The target is ribonuclease P protein component 4 from Saccharolobus islandicus, a subunit of the enzyme that trims the 5′ ends of precursor tRNAs. The binder is an antibody Fv directed at a mostly helical surface.

Target sequence: MRIKNKIKKRIIELIELAYITARKGDLELAREYIKLAEMYSRKGRIKIPLKYKRMFCRKCYTPLITGVTERRRIRSKILIRTCLICNWQRRYVLSRNKGSNKEN

Starting design: VH: QVQLVQSGAEVKKPGASVKVSCKASGYTFTLSFMHWVRQAPGQGLEWMGRIDPEVGKAKYAPRLQDRVTMTRDTSTSTVYMELSSLRSEDTAVYYCAREEYTFDENKEEKLYWGQGTTVTVSS VL: DVVMTQSPLSLPVTLGQPASISCKSSQSLLRYDGITYLNWFQQRPGQSPRRLIYKASNRASGVPDRFSGSGSGTDFTLKISRVEAEDVGVYYCMQDVQLPYTFGQGTRLEIK

Predicted structure:
Amino acid sequence: MRIKNKIKKRIIELIELAYITARKGDLELAREYIKLAEMYSRKGRIKIPLKYKRMFCRKCYTPLITGVTERRRIRSKILIRTCLICNWQRRYVLSRNKGSNKEN
Amino acid sequence: QVQLVQSGAEVKKPGASVKVSCKASGYTFTLSFMHWVRQAPGQGLEWMGRIDPEVGKAKYAPRLQDRVTMTRDTSTSTVYMELSSLRSEDTAVYYCAREEYTFDENKEEKLYWGQGTTVTVSS
Amino acid sequence: DVVMTQSPLSLPVTLGQPASISCKSSQSLLRYDGITYLNWFQQRPGQSPRRLIYKASNRASGVPDRFSGSGSGTDFTLKISRVEAEDVGVYYCMQDVQLPYTFGQGTRLEIK
């Protein structure tokens, strides 16, 4: 239990560092942090919390910064996020419980 | 408490190399950038580069990139800056500086400095 | 590289009087995220540098409220509303909008 909590904390820290690194303009290093976090998640069998999974492109691993590395559009209660690096899209159905987004 | 303790003063001859260490404590070493900044006597501050301790990748100021190498040892929480082919104009105080990360855009990213290491290059 | 130009380079000030230091950058320090990446540092005699102001106008923690930063784009100002004896030192502006990070030449503040 304590080892899994330490690994989960490290996964989260790497994703946060990746976002900061991308914001400072180093996308290559930011992707390396994400890949390392994903490796720890797989090796330790630890789920990345949904909040953090939504912080990076699942295809190219670029941290998603709105207006910089991603574009957001809302059409008919669907949030569409597009990675501007690789053009991969994710669609989220907006729920009646306001502020909740579900991946379609 | 964040502390950065640098190695002691060094005197070198032109053409030699110097390796300055910066030992970190009081934070998670591998989750912050470490910067190196130098200051020649009576002169301003010059950014030399930064290293990411987690992956060990560095970015250098272009005018120094052929002579500077930054490395780290995660087991001792220490960053190193090595400057080769020393010249008299490399005489300076060398500082390490840790940039605290924050995910919150509204929160200060605090900057912590080592005490400085004097490197003197004389013939 | 972004060139940072400070004026004046030497600033004698009477205790209790205001002081003002100008910093001009060779290009805009406004990043696409809407944040201006301009910092002010103080270096007291014999000490390591200390950040006073980040993101153009925000005081770092522990910095007295007599220090303030302002400006946008390429023109920035550090003000000290009432100079105190401990304010003696050299002041630097610095940009961290792009690599390599660059500093101004420094402004030496002295009590006359």

The site has a hydrophobic middle, including Leu14, Leu17, Ile20, Leu29 and Tyr33, bordered by charged residues such as Arg10, Arg23, Lys24, Asp26 and Glu32. A target loop carrying Ile65, Thr66 and Val68 lies to one side. Binder residues are always marked heavy-chain or light-chain, and unmarked residues belong to the target. Numbering runs sequentially along each chain, not by an antibody scheme. Every structure and effect on binding here comes from a model's predictions of the interface, not from measurement.

Q: How does the starting design fare with tyrosine in place of heavy-chain Thr30 and serine in place of heavy-chain Asp52?

A: It scores above the start and becomes the running best, keeping both substitutions. In CDR-H1, threonine only grazes Arg10 and Leu17, whereas the larger tyrosine rests against Arg10. In CDR-H2, serine preserves aspartate's packing against Leu29 and Tyr33 and its hydrogen bond to Tyr33. The added packing may help, as may removing a charge from a hydrophobic patch, but the two cannot be separated.

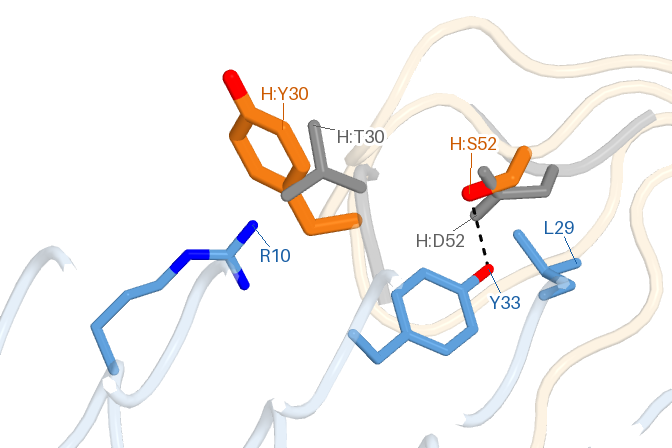
Heavy-chain Tyr30 and Ser52 with target Arg10, Leu29 and Tyr33, showing old side chains in gray, new ones in orange and target residues in blue. These views use one predicted model apiece and draw its polar contacts as dashes; the discussion ignores those that don't recur across predictions.

Q: What follows from isoleucine in place of heavy-chain Phe103 and tyrosine in place of heavy-chain Glu109, both in CDR-H3?

A: The design scores about level with the running best, which stays. Phenylalanine lies against Glu16, Tyr19 and Met55, while isoleucine meets Glu16 and Ile20, perhaps an even trade of hydrophobic contacts. The tyrosine, like the glutamate before it, only brushes Ile20 and Lys24.

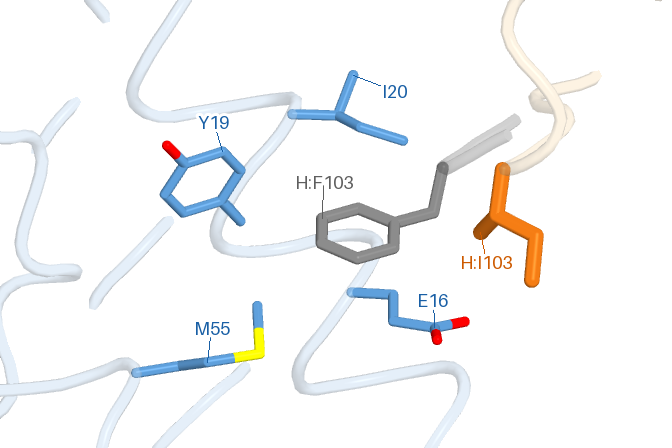
Isoleucine in place of heavy-chain Phe103, with target Glu16, Tyr19, Ile20 and Met55.

Q: What about glycine in place of light-chain Asp33, in CDR-L1?

A: By the model, binding is about as likely as for the running best, and the glycine is not kept. Aspartate hardly reaches Arg23 and glycine hardly reaches Val68, so neither seems to contribute much.

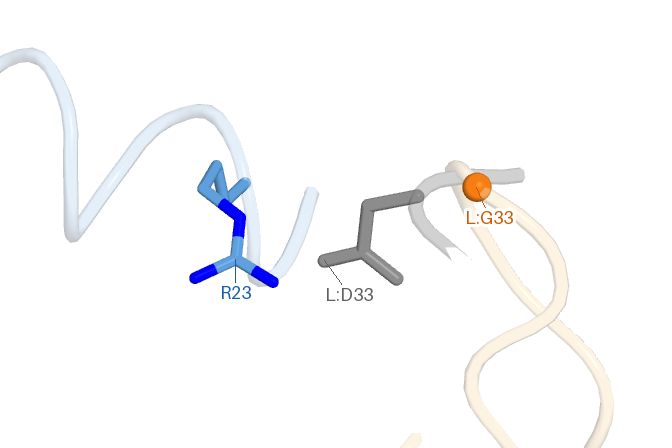
Glycine in place of light-chain Asp33, with target Arg23.

Q: What does isoleucine in place of heavy-chain Phe103 do on its own?

A: The design is expected to bind about as well as the running best, which is unchanged. Isoleucine holds on to Glu16 but gives up Tyr19 and Met55, while heavy-chain Val55 gains packing against Leu29 and Glu32. The aromatic ring appears dispensable.

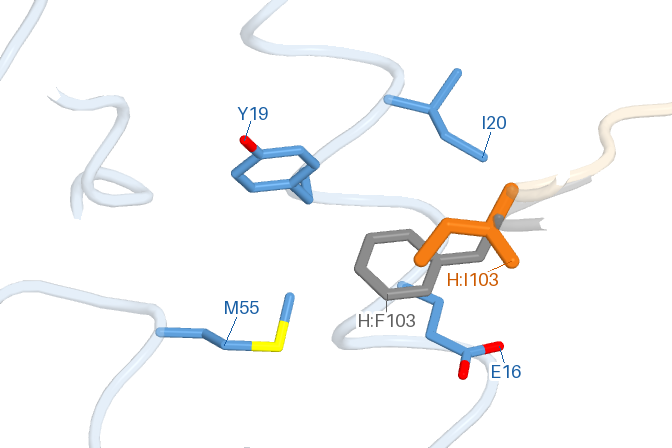
Heavy-chain Ile103 and the phenylalanine it replaces, with target Glu16, Tyr19, Ile20 and Met55.

Q: How does a design fare with glutamine in place of both heavy-chain Tyr30 and heavy-chain Tyr101?

A: It scores much like the running best and is set aside. The CDR-H1 glutamine loses the packing against Arg10. The CDR-H3 glutamine still lies against Leu17 and Ile20, and hydrogen-bonds to Lys24 where tyrosine packs against it. That bond, with a new salt bridge from heavy-chain Lys59 to Asp26, may offset the losses.

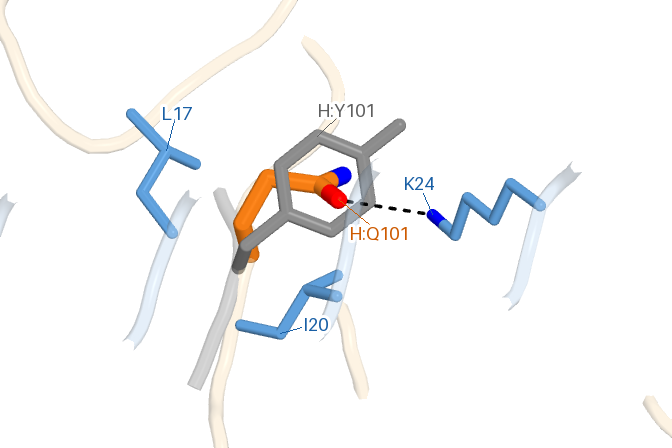
Glutamine in place of heavy-chain Tyr101, with target Leu17, Ile20 and Lys24.

Q: What is the effect of phenylalanine in place of heavy-chain Glu54, in CDR-H2?

A: This is expected to be a weaker binder than the running best, so glutamate stays. Glutamate forms a salt bridge with Arg10 while packing against Leu14 and Tyr33. Phenylalanine contacts Leu14 and Leu17 but has nothing to replace the salt bridge. The position seems to need a polar tip, as suits the border between charged and hydrophobic surface.

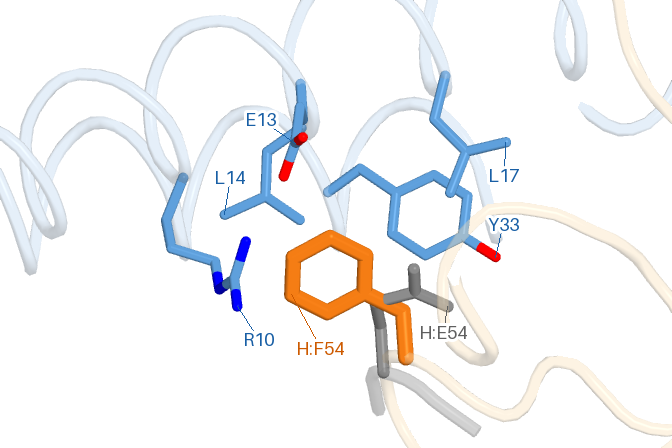
Phenylalanine in place of heavy-chain Glu54, with target Arg10, Glu13, Leu14, Leu17 and Tyr33.

Q: And glutamine in place of light-chain Asp96, in CDR-L3?

A: The design scores roughly the same as the running best and is not adopted. Both side chains merely skim Lys24, which suggests that the acid's charge does little here.

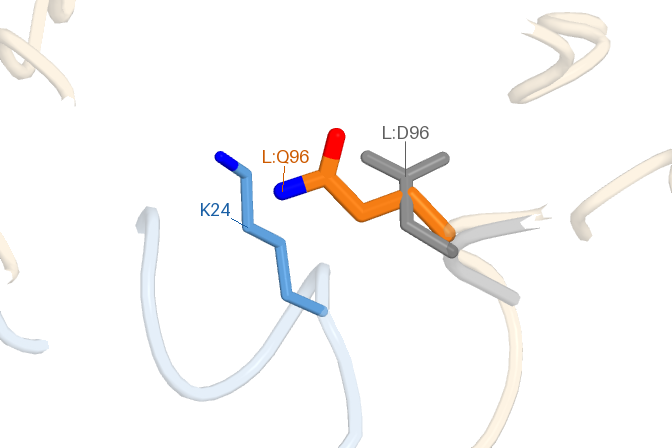
Glutamine in place of light-chain Asp96, with target Lys24.

Q: What happens with isoleucine in place of heavy-chain Leu31 and glutamine in place of light-chain Arg31?

A: The model finds it about as likely to bind as the running best, and neither substitution is kept. Isoleucine covers Glu13 and Leu17 just as leucine does. Arginine hydrogen-bonds to the backbone of Arg23 and Lys24 and leans on Lys24, whereas the shorter glutamine retains only the bond to Arg23. New CDR-H1 contacts with Lys6 and Lys9 may compensate.

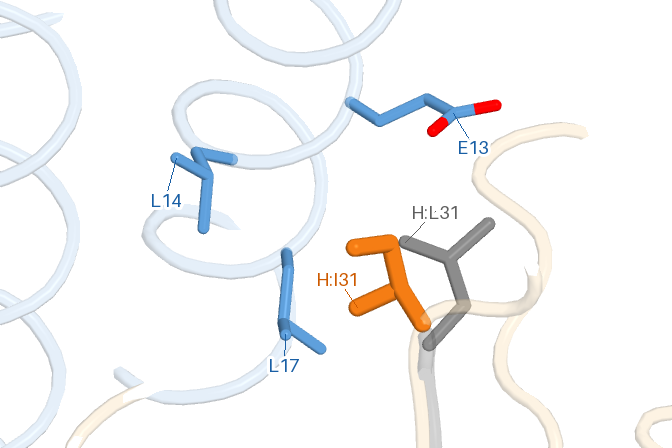
Isoleucine in place of heavy-chain Leu31, with target Glu13, Leu14 and Leu17.

Q: What comes of valine in place of heavy-chain Ser52, lysine in place of heavy-chain Phe103 and glutamine in place of light-chain Arg31?

A: The design scores far below the running best and is dropped. The model cannot place it reliably, so only the old contacts offer clues. Valine lacks the hydroxyl with which serine can bond to Tyr33, and lysine brings a charge to where the ring meets Tyr19 and Met55. The glutamine is tolerated in the previous design, making the other two likelier causes, though neither is isolated.

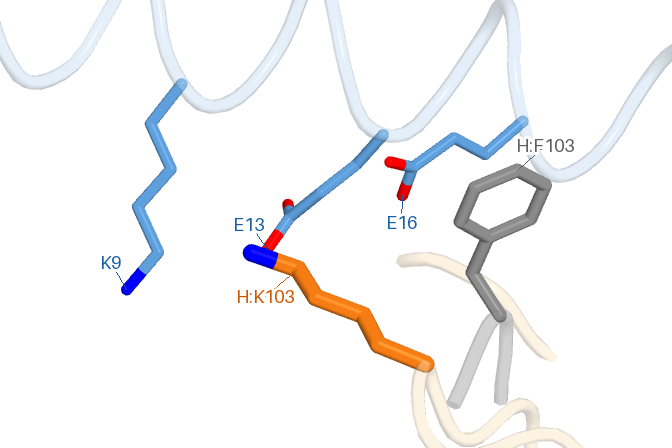
Lysine in place of heavy-chain Phe103, with the old binder laid onto the new pose and target Lys9, Glu13 and Glu16 drawn.

Q: What about isoleucine in place of heavy-chain Leu31, threonine in place of heavy-chain Lys57 and glycine in place of light-chain Asp33?

A: By the model, this design is far less likely to bind than the running best, which stands. No trustworthy structure emerges. The isoleucine and glycine each appear earlier without harm, so suspicion falls on the threonine. The CDR-H2 lysine stretches across Leu29 and Glu32 and pairs with Glu28, which a short, neutral side chain probably cannot imitate. Other designs lose that salt bridge harmlessly, however, so reach, overall charge or the combination of substitutions may matter more.

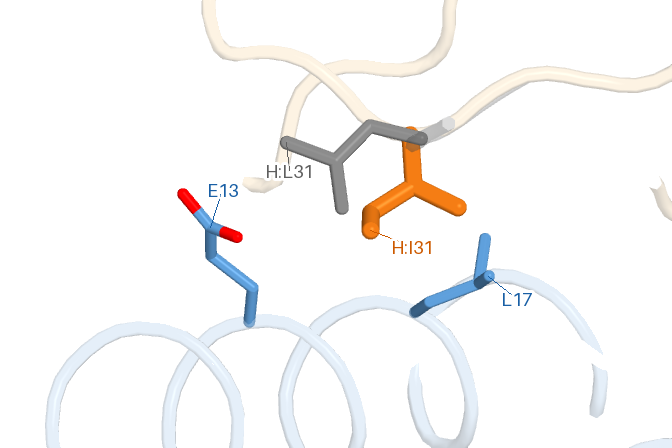
Heavy-chain Ile31 and the leucine it replaces, with target Glu13 and Leu17.

Q: How does a design do with aspartate in place of heavy-chain Tyr30, methionine in place of heavy-chain Phe103 and tyrosine in place of light-chain Ile35?

A: It scores on a par with the running best and is not carried forward. Aspartate exchanges tyrosine's packing against Arg10 for a salt bridge to it. Methionine, flexible and hydrophobic, keeps Glu16 and Tyr19 and trades Met55 for Ile20. Neither residue at light-chain position 35 makes lasting contact with the target.

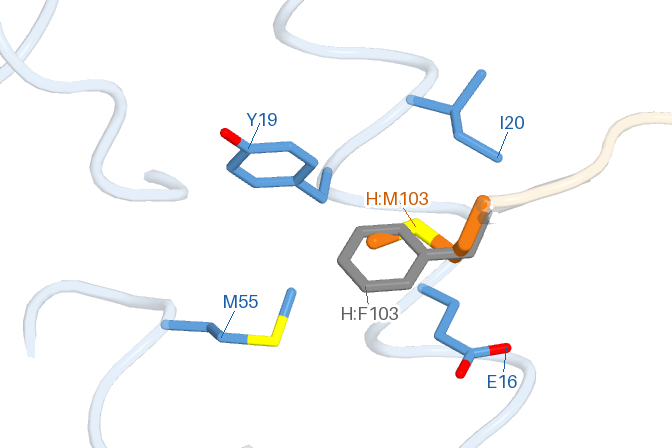
Methionine in place of heavy-chain Phe103, with target Glu16, Tyr19, Ile20 and Met55.

Q: What results from isoleucine in place of heavy-chain Val55 and threonine in place of heavy-chain Phe103?

A: A weaker binder than the running best is expected, and both substitutions are discarded. Isoleucine extends valine's contact with Tyr33 to Leu29, Glu32 and Leu36, while threonine retains only Glu16. The contacts alone do not explain the drop, since isoleucine at heavy-chain position 103 sheds the same partners without penalty. Threonine may be too polar there, or the larger CDR-H2 residue may crowd its neighbours.

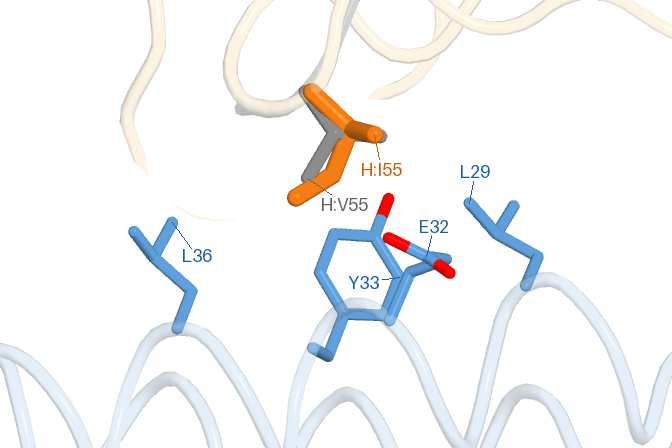
Isoleucine in place of heavy-chain Val55, with target Leu29, Glu32, Tyr33 and Leu36.

Q: What happens with alanine in place of heavy-chain Ser32, methionine in place of heavy-chain Phe33 and tyrosine in place of light-chain Asp33?

A: The design scores far above the running best and replaces it, carrying all three forward. Where aspartate scarcely meets Arg23, tyrosine packs against Arg23 and Ile65 and hydrogen-bonds to the backbone of Thr66. Its long ring and hydroxyl seem suited to spanning helix and loop, which neither aspartate nor glycine does. The alanine, like the serine, has no steady contact, and methionine only grazes Leu29 and Tyr33, whereas phenylalanine sits against Thr21 and Leu29. The contacts point to the tyrosine, but the heavy-chain changes could also help by reshaping CDR-H1.

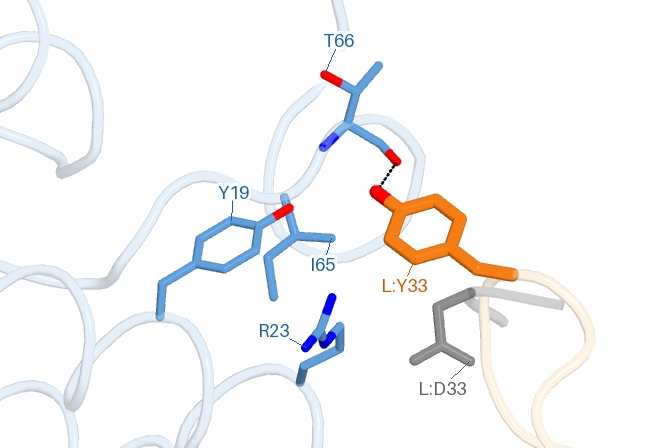
Tyrosine in place of light-chain Asp33, with target Tyr19, Arg23, Ile65 and Thr66.

Q: What does glutamine in place of heavy-chain Glu54 do?

A: The model makes this design more likely to bind, and it becomes the running best. Glutamine keeps the packing against Leu14, Leu17 and Tyr33, and swaps the salt bridge with Arg10 for a hydrogen bond to Tyr33. Heavy-chain Tyr30 also settles onto Glu13 and Leu14, though heavy-chain Glu99 loses its salt bridge with Lys24. Unlike phenylalanine, glutamine offers a replacement polar interaction, which may explain their different outcomes.

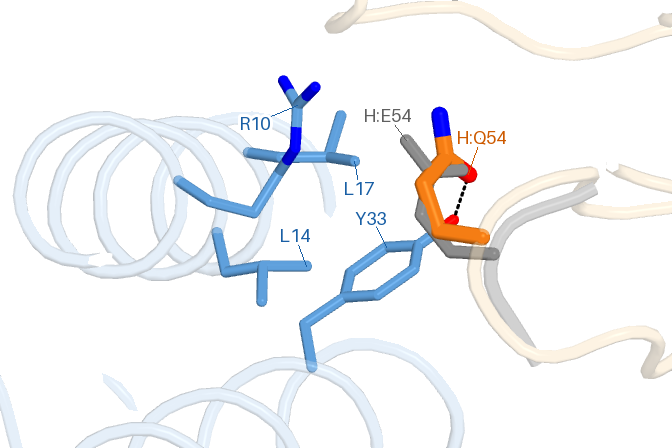
Glutamine in place of heavy-chain Glu54, with target Arg10, Leu14, Leu17 and Tyr33.

Q: And aspartate in place of heavy-chain Gln54?

A: Predicted binding is about the same as for the running best, so glutamine remains. Aspartate restores the salt bridge and packs against Arg10, Leu17 and Tyr33, but loses Leu14 and the hydrogen bond. Removing the charge is thus unlikely to be the whole reason glutamine scores above glutamate. How the polar group fits may count for more.

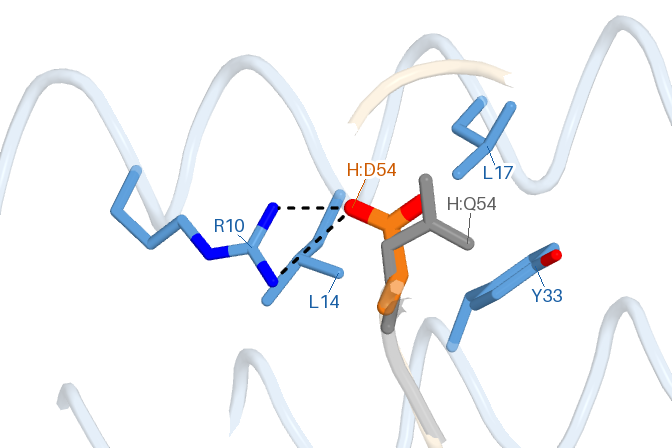
Aspartate in place of heavy-chain Gln54, with target Arg10, Leu14, Leu17 and Tyr33.

Q: What follows from asparagine in place of heavy-chain Arg50, methionine in place of heavy-chain Tyr101 and glutamine in place of light-chain Arg31?

A: The design scores below the running best and is not kept. Arginine's salt bridge with Asp26 disappears, as the shorter, neutral asparagine finds no steady partner. Methionine holds Leu17 and Ile20 but lets go of Lys24, and the light-chain position is marginal before and after. Heavy-chain Tyr30 also loses its packing. The missing salt bridge is a plausible cause, though not an isolated one.

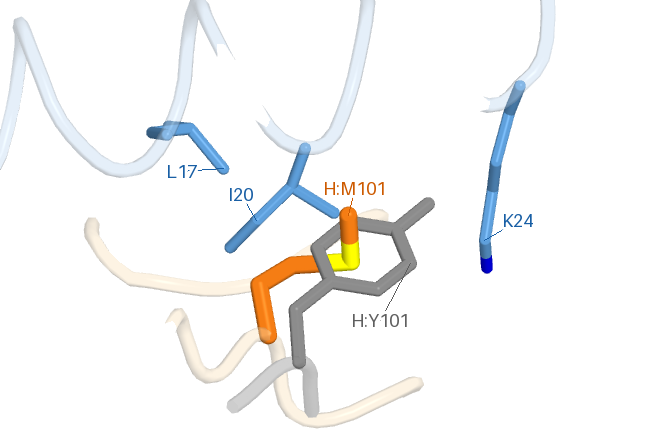
Methionine in place of heavy-chain Tyr101, with target Leu17, Ile20 and Lys24.

The best design overall carries heavy-chain Tyr30, Ala32, Met33, Ser52 and Gln54, together with light-chain Tyr33. It scores far above the start, and its interface is predicted with confidence.

Final design: VH: QVQLVQSGAEVKKPGASVKVSCKASGYTFYLAMMHWVRQAPGQGLEWMGRISPQVGKAKYAPRLQDRVTMTRDTSTSTVYMELSSLRSEDTAVYYCAREEYTFDENKEEKLYWGQGTTVTVSS VL: DVVMTQSPLSLPVTLGQPASISCKSSQSLLRYYGITYLNWFQQRPGQSPRRLIYKASNRASGVPDRFSGSGSGTDFTLKISRVEAEDVGVYYCMQDVQLPYTFGQGTRLEIK

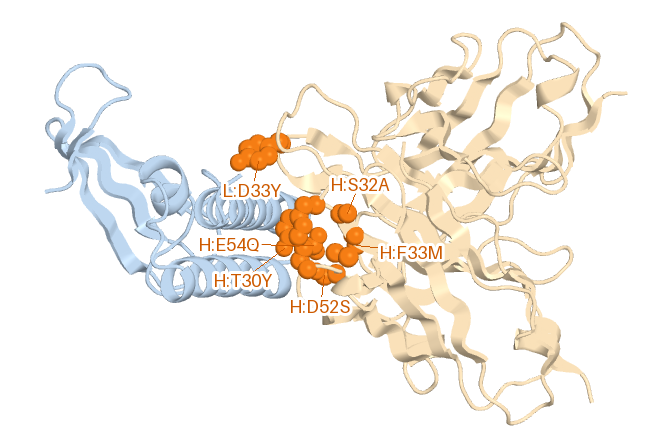
The whole final complex, with the target pale blue, the binder pale orange and the side chains that differ from the start as orange spheres.

The predictions favor a binder that covers the hydrophobic middle of the site and reaches the adjoining loop. Heavy-chain Leu31, Tyr101 and Phe103 cover the surface around Leu17 and Ile20, with isoleucine also tolerated at the last of these, and heavy-chain Tyr30 lies along Arg10, Glu13 and Leu14. Light-chain Tyr32 and Tyr33 engage the loop at Ile65 and Val68, the latter tyrosine being part of the largest predicted gain. Beside target Tyr33, the model prefers side chains that both pack and make polar bonds: serine at heavy-chain position 52, and glutamine or aspartate at 54. At the rim, heavy-chain Arg50, Lys57 and Lys59 face the target's acids, while heavy-chain Glu105 and Glu109 pair with target Arg23 and Lys24.

The clearest thing to avoid is phenylalanine at heavy-chain position 54. Less certainly, because these changes come only in combinations, the predictions disfavor short neutral residues at heavy-chain positions 50 and 57, valine at 52, isoleucine at 55, and lysine or threonine at 103.